# Nanobody variants against an actinomycete polyketide cyclase/dehydrase

The target is a polyketide cyclase/dehydrase from Actinomycetes.

Target sequence: MPVPSAELLHDTIDIDATPEQVWELISDLRRMPQWSPQVDSVRLREGFDRIELGAEFTHLNHEGDLKWTTHSTIVRFEPEQEIAFRIEENWVVWSFQTTPLPKGQTRLSQRRETPAGISDYSRELTEKYLGGQQAFTQVLRAGMRQTLEAIKAAAEQSDRTT

Starting nanobody, numbered sequentially rather than by an antibody scheme: EVQLVESGGGVVQPGRSLRLSCAASGFHPSYQHPHWVRQAPGKGLEWIGNITHSETLYYNPSLKSLVTISRDDSTNTLYLQMNSLRAEDTAIYYCARFHPGTVLDHHLVVSWGKGTLVTVSS

Backbone model:
Amino acid sequence: MPVPSAELLHDTIDIDATPEQVWELISDLRRMPQWSPQVDSVRLREGFDRIELGAEFTHLNHEGDLKWTTHSTIVRFEPEQEIAFRIEENWVVWSFQTTPLPKGQTRLSQRRETPAGISDYSRELTEKYLGGQQAFTQVLRAGMRQTLEAIKAAAEQSDRTT
Amino acid sequence: EVQLVESGGGVVQPGRSLRLSCAASGFHPSYQHPHWVRQAPGKGLEWIGNITHSETLYYNPSLKSLVTISRDDSTNTLYLQMNSLRAEDTAIYYCARFHPGTVLDHHLVVSWGKGTLVTVSS
């Protein structure tokens, strides 16, 4: 069976924290509020009791007075190497990978995969509000960089305050 | 509370330069910085660009030759430098917050300032 072409965006950041410290922060989605301030909480869905492949989560999000929920499923899980989760509302797959660096540092990689393609809603929003697909891609790259910077700040701050 | 205040707009002649400012308050985790957007009369919003905490720059490719984004962390101020302005650059210019993109596929603008009008006219 043919698999739809995936769009892949990828970025990295080097973090002054050990791979274990970074992995602990990114691999438990319930810690997402520590590096994604718009996420109020993440809970395992009823019927799940640990982080593993196929585990499902409910995210409670806010921005100002706007509140909404999203749902995710872990679709790849390699302890201390990779976690990937799919956002069920748009089928985007986000993943993080850690790679050890010298002197106890870590390279964190983030990828965005769209295995089901770009939704009609995202296409319309891009054309109406963003100035086209090239601008949309740059907005996504900026958001991914901001996420990596937030994880870096959280990992480096947690090391100092614990 | 997040607040974004744009300034520096006005009437300028074609070919001239103008620098806009965005004063931000109410948030500054080291990882969230506003974006520049504009809306020309009768048109939709057009994203201009962003500078991240690490000073990585992202621009709309269609506008990259016109603009330079910078910031001053000591004053929490974001700047948009525009050069060689043309009549089609007439617009209201906003600085805006976008959703960071880890949850939804689209980066909805969830807050922005009142904007500053730039009119390019002889």
């Amino acid at each position: 069976m043919p698999v739809p072409s995936a769009e892949l965006l990828h970025d990295t950041i080097d973090i002054d924290a050990t791979p274990e410290q970074v992995w602990e922060l990114i691999s438990d989605l319930r810690r997402m509020p520590q590096w994604s301030p718009q996420v109020d909480s993440v809970r395992l869905r009823e019927g799940f009791d640990r982080i593993e492949l196929g585990a499902e989560f409910t995210h409670l999000n806010h921005e100002g007075d706007l509140k909404w929920t999203t749902h995710s499923t872990i679709v790849r899980f390699e302890p201390e190497q990779e976690i990937a989760f799919r956002i069920e509302e748009n089928w985007v797959v986000w993943s993080f990978q850690t790679t050890p660096l010298p002197k106890g540092q870590t390279r964190l990689s983030q990828r965005r995969e769209t295995p089901a393609g770009i939704s009609d809603y995202s296409r319309e929003l891009t054309e109406k509000y963003l100035g086209g697909q090239q601008a949309f891609t740059q907005v996504l790259r900026a958001g991914m960089r901001q996420t990596l910077e937030a994880i870096k700040a959280a990992a480096e701050q947690s090391d100092r305050t614990t | 509370e997040v607040q974004l205040v744009e300034s520096g707009g006005g009437v300028v002649q074609p070919g001239r330069s103008l620098r806009l400012s965005c004063a931000a308050s109410g948030f500054h985790p080291s990882y969230q910085h506003p974006h520049w957007v504009r809306q020309a009369p009768g048109k939709g919003l057009e994203w201009i660009g962003n500078i991240t905490h690490s000073e990585t720059l992202y621009y709309n490719p269609s506008l990259k030759s016109l603009v330079t984004i910078s910031r001053d962390d000591s004053t929490n101020t974001l700047y948009l430098q525009m050069n060689s302005l043309r009549a089609e650059d007439t617009a209201i210019y906003y600085c805006a917050r976008f959703h960071p993109g880890t949850v939804l596929d689209h980066h909805l603008v969830v807050s922005w300032g009142k904007g500053t009008l730039v009119t390019v006219s002889s």

All structures and binding effects described here are computed, and none has been measured.

## CDR3 around target Trp68 and Trp94

The first variant is His99Ser/Gly101Val. In the binder's CDR3, His99 rests against target Trp68, while Gly101 only grazes target Trp94. This variant is predicted to bind about as strongly as the starting design, which remains the incumbent. Val101 gains packing against target Trp94, Leu140 and Gly143, but Ser99 gives up the Trp68 contact, so a gain and a loss may be cancelling.

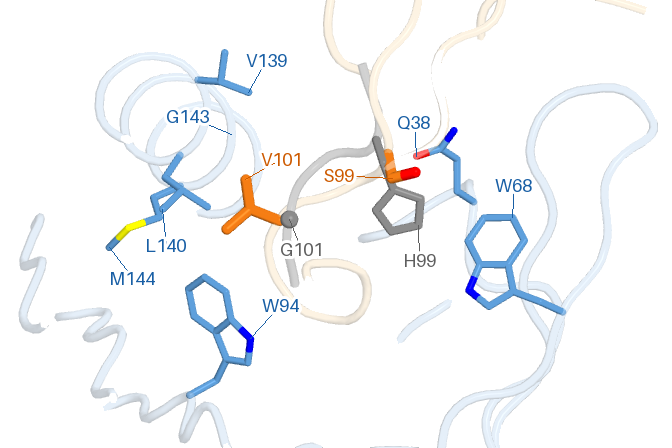
His99Ser/Gly101Val near target Trp68, Trp94 and Leu140, with old side chains in gray, new ones in orange and target residues in blue. Here and below, any dashes link polar atoms that lie close in one sampled model; the description keeps to bonds found in a majority of the models.

Leu104Asp replaces a CDR3 leucine that lightly touches target Trp68, Thr70 and Asn90. As far as predicted binding goes, it is beneficial, and this variant becomes the incumbent. Asp104 hydrogen-bonds to target Trp68 and sits against Thr70, while binder His107 also settles onto Trp68. A carboxylate probably suits these polar groups better than a loosely fitting hydrocarbon does.

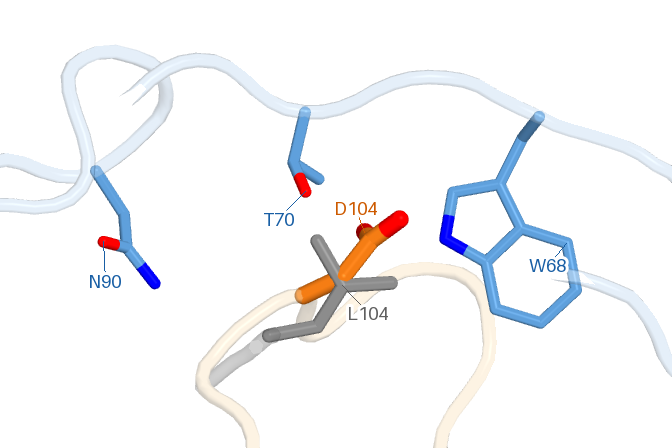
Leu104Asp beside target Trp68, Thr70 and Asn90.

## CDR2 and the middle of CDR3

Thr52Tyr/Val103Gly alters two loops. Thr52 in CDR2 leans on target Arg145 and hydrogen-bonds to Glu149, both on a helix, while Val103 in CDR3 brushes target Ile87, Asn90 and Trp94. The pair badly hurts computed binding, and no reliable bound arrangement emerges. Tyrosine may be too large for the threonine's site, and glycine may loosen CDR3, but their effects cannot be separated.

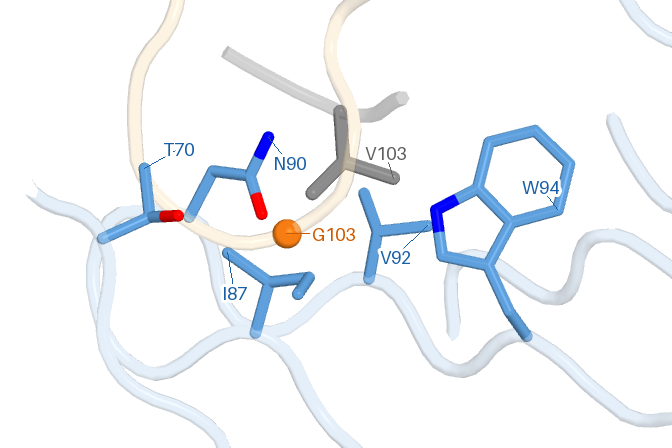
Val103Gly, with the variant laid onto the incumbent's pose, near target Ile87, Asn90 and Trp94.

His107Asp changes a CDR3 residue lying against target Leu66 and Trp68. Relative to the incumbent, predicted affinity decreases sharply. There is no trustworthy pose to inspect, but trading a ring for a short, charged group beside two hydrophobic residues plausibly loses packing and adds a cost for shedding water.

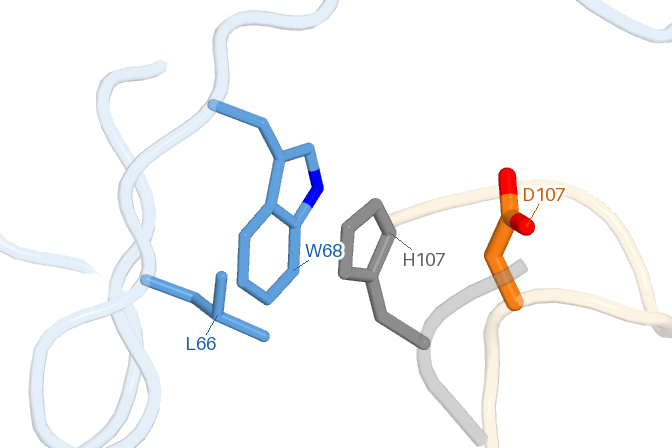
His107Asp next to target Leu66 and Trp68.

Thr102Val/His107Phe replaces the same histidine along with binder Thr102, which has only glancing contact with target Ser36 and Trp94. Honestly, in the prediction this one looks like a step backward. Val102 packs against target Trp94 and makes a backbone hydrogen bond to it. Phe107 moves to target Leu125, Phe136, Val139 and Leu140, while binder Leu108 loses its hold on Phe136 and Val139. The new ring may simply displace its neighbor, though the valine could share the blame.

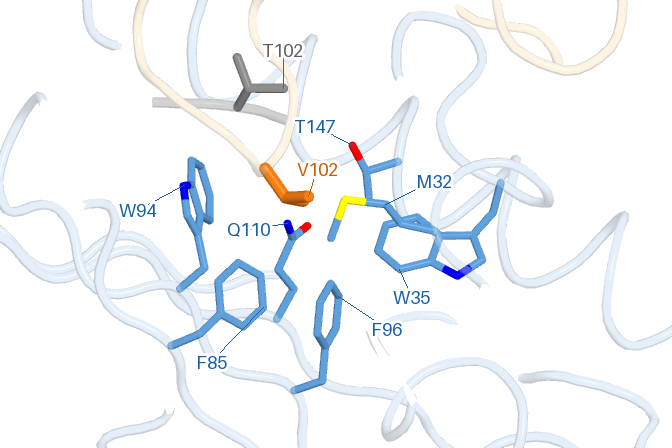
Thr102Val among target Trp35, Phe85, Trp94 and Phe96.

In Tyr58Pro/Gly101Ser, the CDR2 tyrosine being replaced lies across target Arg141, Ala142 and Arg145, and the CDR3 glycine skims target Trp94, Gly143, Met144 and Thr147. Checked in silico, this is a major downgrade, with no convincing complex. Proline removes a broad aromatic surface and may distort the backbone. Serine's contribution is unknown, although position 101 accepted the larger valine alongside His99Ser.

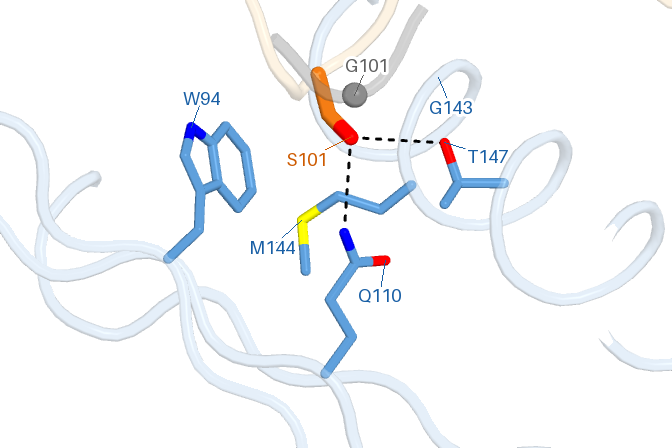
Gly101Ser near target Trp94, Gly143, Met144 and Thr147.

Pro100Gly/His107Ser trims two CDR3 residues. Pro100 sits loosely by target Gln38, Gly143, Gln146 and Thr147, and His107 covers target Leu66 and Trp68. The variant is predicted to bind more weakly than the incumbent. The pose shifts, leaving both new residues with only faint contacts. Binder Gly101 gains a backbone hydrogen bond with target Met144, but binder Asp104, Asp105 and His106 lose their respective contacts with target Thr70, Ser122 and Tyr121. The proline's stiffness, the histidine's packing or both may keep the loop in register.

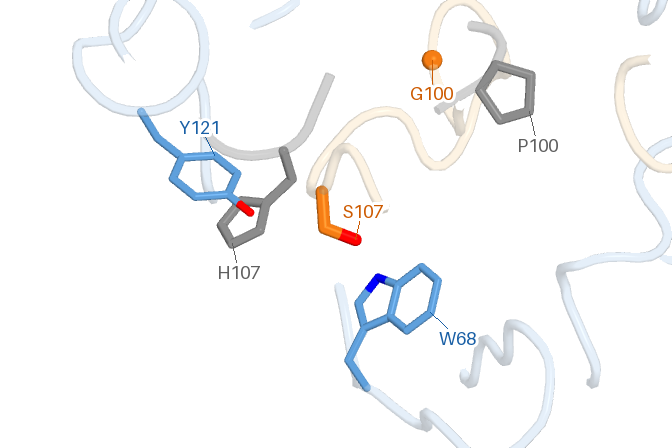
Pro100Gly/His107Ser near target Trp68 and Tyr121, with the old binder laid onto the new pose.

## The base and middle of CDR3

Ser111Glu sits at the end of CDR3, where the serine nestles against target Glu63 and hydrogen-bonds to it. For modelled binding, the replacement is strongly detrimental, and the binder cannot be placed with confidence. The likely problem is that a small hydrogen-bond donor becomes a longer, negatively charged group facing another carboxylate.

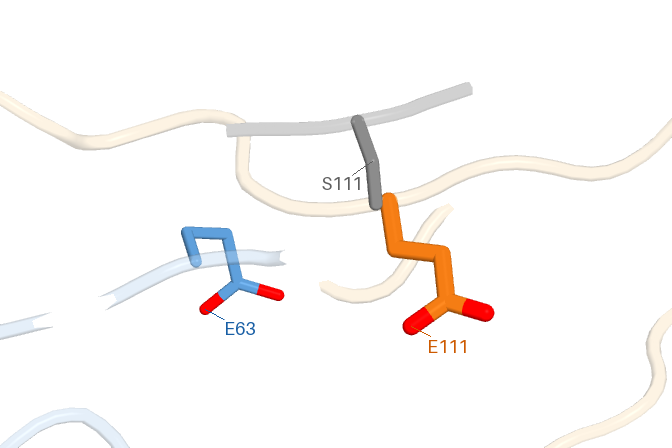
Ser111Glu beside target Glu63.

Thr102Asn returns to the binder threonine that grazes target Ser36 and Trp94. It neither clearly helps nor hurts predicted binding, so the incumbent keeps threonine. Asn102 hardly reaches target Trp94, which suggests that neither small polar side chain contributes much here.

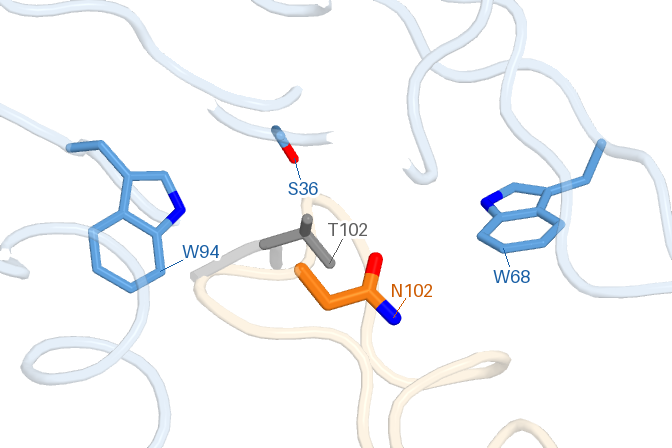
Thr102Asn with target Ser36, Trp68 and Trp94.

## Around target Glu149 and Glu63

Thr52Asp/Tyr58Glu puts two acids in CDR2. It replaces the threonine bonded to target Glu149 and the tyrosine spread over target Arg141, Ala142 and Arg145. Computed affinity falls far below the incumbent's, and no dependable pose is found. The arginines might seem to invite negative charge, but Asp52 would face Glu149 with no hydroxyl to donate, and Glu58 would lack the ring's packing surface. Either could outweigh the attraction.

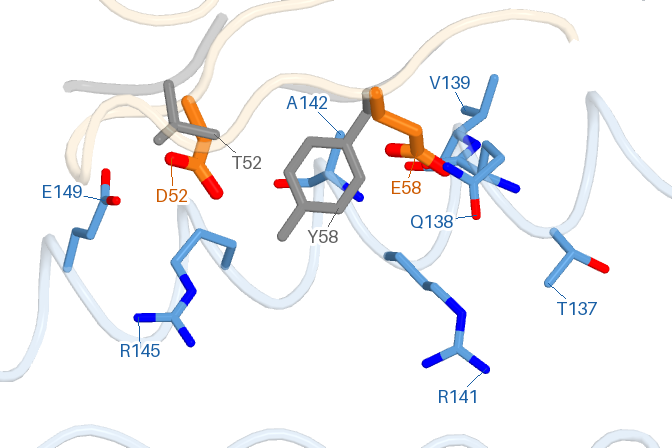
Thr52Asp/Tyr58Glu laid onto the incumbent's pose, by target Arg141, Ala142, Arg145 and Glu149.

Thr52Tyr/Arg97Tyr changes the partners of two target glutamates: Thr52 bonds to Glu149, and Arg97 in CDR3 forms a salt bridge with Glu63. Frankly, the modelled result looks like a long step backward. Without a credible complex the cause is uncertain, but losing the salt bridge or crowding the target helix could each be costly.

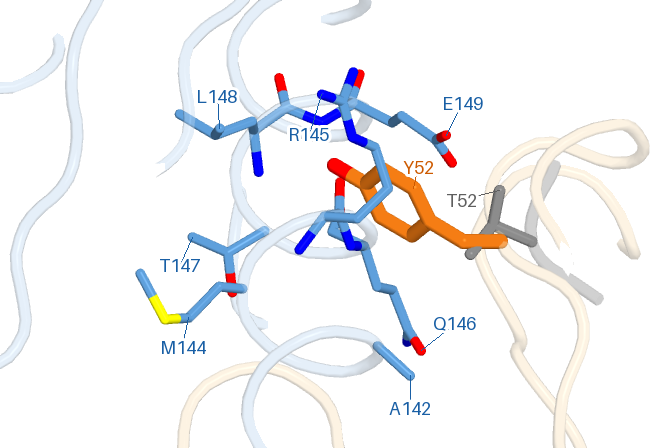
Thr52Tyr, with the variant laid onto the incumbent's pose, near target Arg145, Gln146 and Glu149.

Tyr59Ile/Ser111Asn replaces a CDR2 tyrosine that just reaches target Gln138 and the CDR3 serine bonded to target Glu63. In silico it comes out as a severe downgrade, with no well-defined binding mode. Asparagine can donate hydrogen bonds but may be too large for the serine's spot. Tyr59 could also matter for the nanobody's own structure.

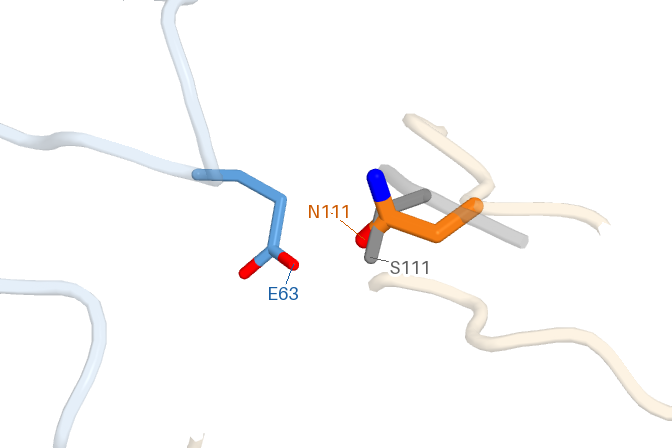
Ser111Asn next to target Glu63.

His99Phe/Val110Asp stays within CDR3, where His99 contacts target Gln38 and Trp68 and Val110 rests on target Glu63. This variant is expected to bind far more weakly than the incumbent, and its placement is unresolved. Asp110 would bring a negative charge up to Glu63, echoing Ser111Glu, though a poor fit for Phe99 cannot be excluded.

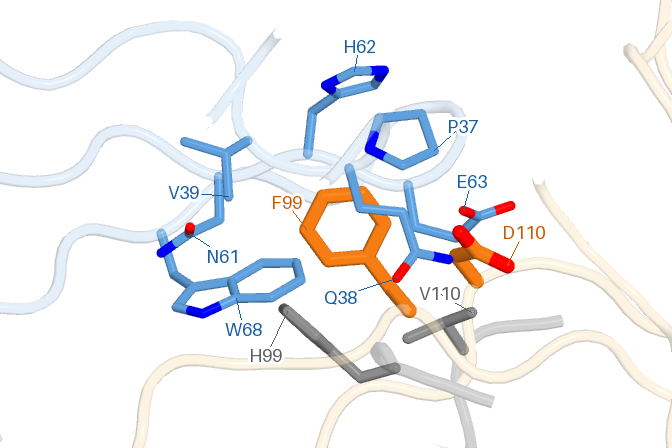
His99Phe/Val110Asp laid onto the incumbent's pose, near target Gln38, Glu63 and Trp68.

Tyr31Gly/Thr52Asn involves CDR1, where Tyr31 lies against target Pro37 and Ala150 and hydrogen-bonds through its backbone to Gln146. It also replaces the threonine at target Arg145 and Glu149. Where predicted binding is concerned, the pair is highly detrimental and yields no reliable pose. Glycine removes the aromatic packing, and asparagine may not reproduce the threonine's hydrogen-bond geometry.

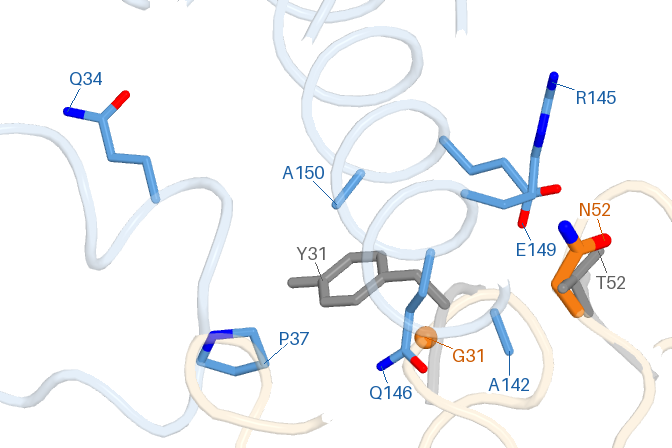
Tyr31Gly/Thr52Asn laid onto the incumbent's pose, with target Pro37, Arg145, Glu149 and Ala150.

Ser111Ile swaps the hydroxyl bonded to target Glu63 for a branched hydrocarbon. In the calculation, it hurts binding greatly. Ile111 still touches Glu63, but the hydrogen bond is gone. New contacts from binder Thr52 to target Gln146 and from binder Thr102 to target Thr147 do not make up for it. Taken with the glutamate and asparagine variants, this suggests that position 111 needs a donor that is also small.

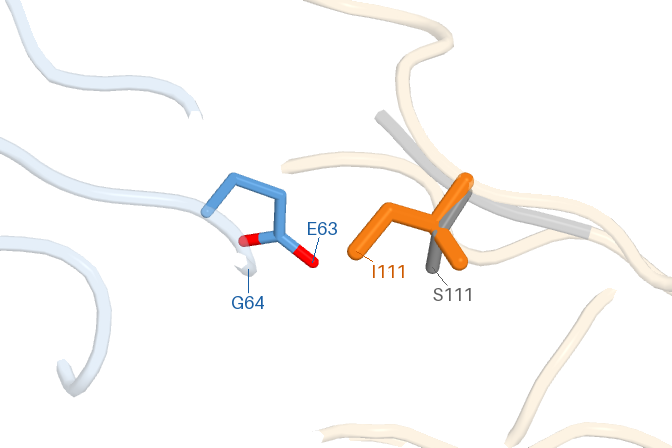
Ser111Ile by target Glu63 and Gly64.

## CDR1 and the middle of CDR3

Ser30Asp/Thr102Phe changes a CDR1 serine with no lasting target contact and the CDR3 threonine that brushes target Ser36 and Trp94. Predicted affinity increases over the incumbent's, and both replacements are kept. Phe102 nests among target Trp35, Phe85, Trp94, Phe96 and Thr147, and binder Asp104 picks up target Glu89. The ring probably fills an aromatic pocket that threonine, valine and asparagine are too small to occupy fully. Asp30 makes no steady contact, so Phe102 is the likelier contributor, but neither is tested alone.

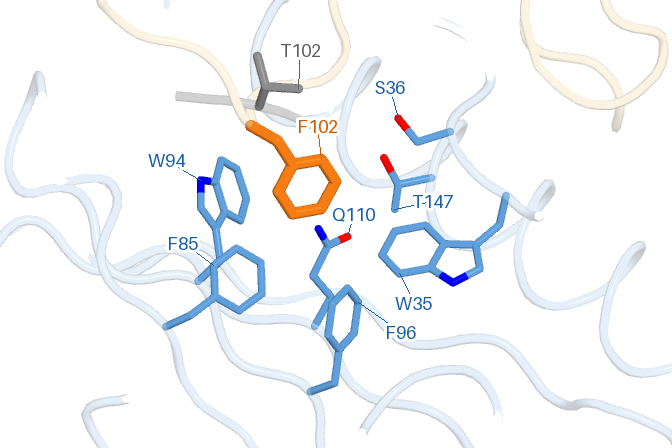
Thr102Phe among target Trp35, Phe85, Trp94, Phe96 and Thr147.

## The interface as a whole

The best design overall is Ser30Asp/Thr102Phe/Leu104Asp. Its predicted binding is far better than the starting design's, with moderate confidence in the modelled interface.

Its sequence is: EVQLVESGGGVVQPGRSLRLSCAASGFHPDYQHPHWVRQAPGKGLEWIGNITHSETLYYNPSLKSLVTISRDDSTNTLYLQMNSLRAEDTAIYYCARFHPGFVDDHHLVVSWGKGTLVTVSS

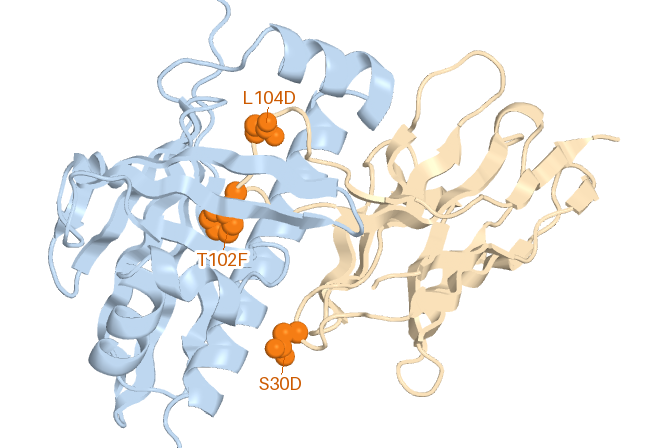
The whole complex, with the target in pale blue, the binder in pale orange and the Ser30Asp/Thr102Phe/Leu104Asp side chains as orange spheres.

The predictions favor a CDR3 with an aromatic ring at 102 for the pocket around target Trp94, and aspartate over leucine at 104. In the best design, Asp104 lies against target Thr70 and Glu89, and its earlier hydrogen bond to Trp68 is no longer evident. Histidine is preferred at binder 107, against target Trp68, since every variant replacing it ranks lower.

Around target Glu63, the favored binder residues are a positive Arg97, an uncharged Val110 and a small hydrogen-bonding Ser111. Along the target helix from Arg141 to Ala150, they are the compact hydroxyl-bearing Thr52 and the aromatic Tyr31 and Tyr58. Of these six, only Ser111 is tested alone, so the others rest on their contacts and on paired replacements.

The predictions argue against acids facing target Glu63 or Glu149 or at binder 107, extra bulk at binder 52 or 111, and new glycines or prolines in the contacting loops.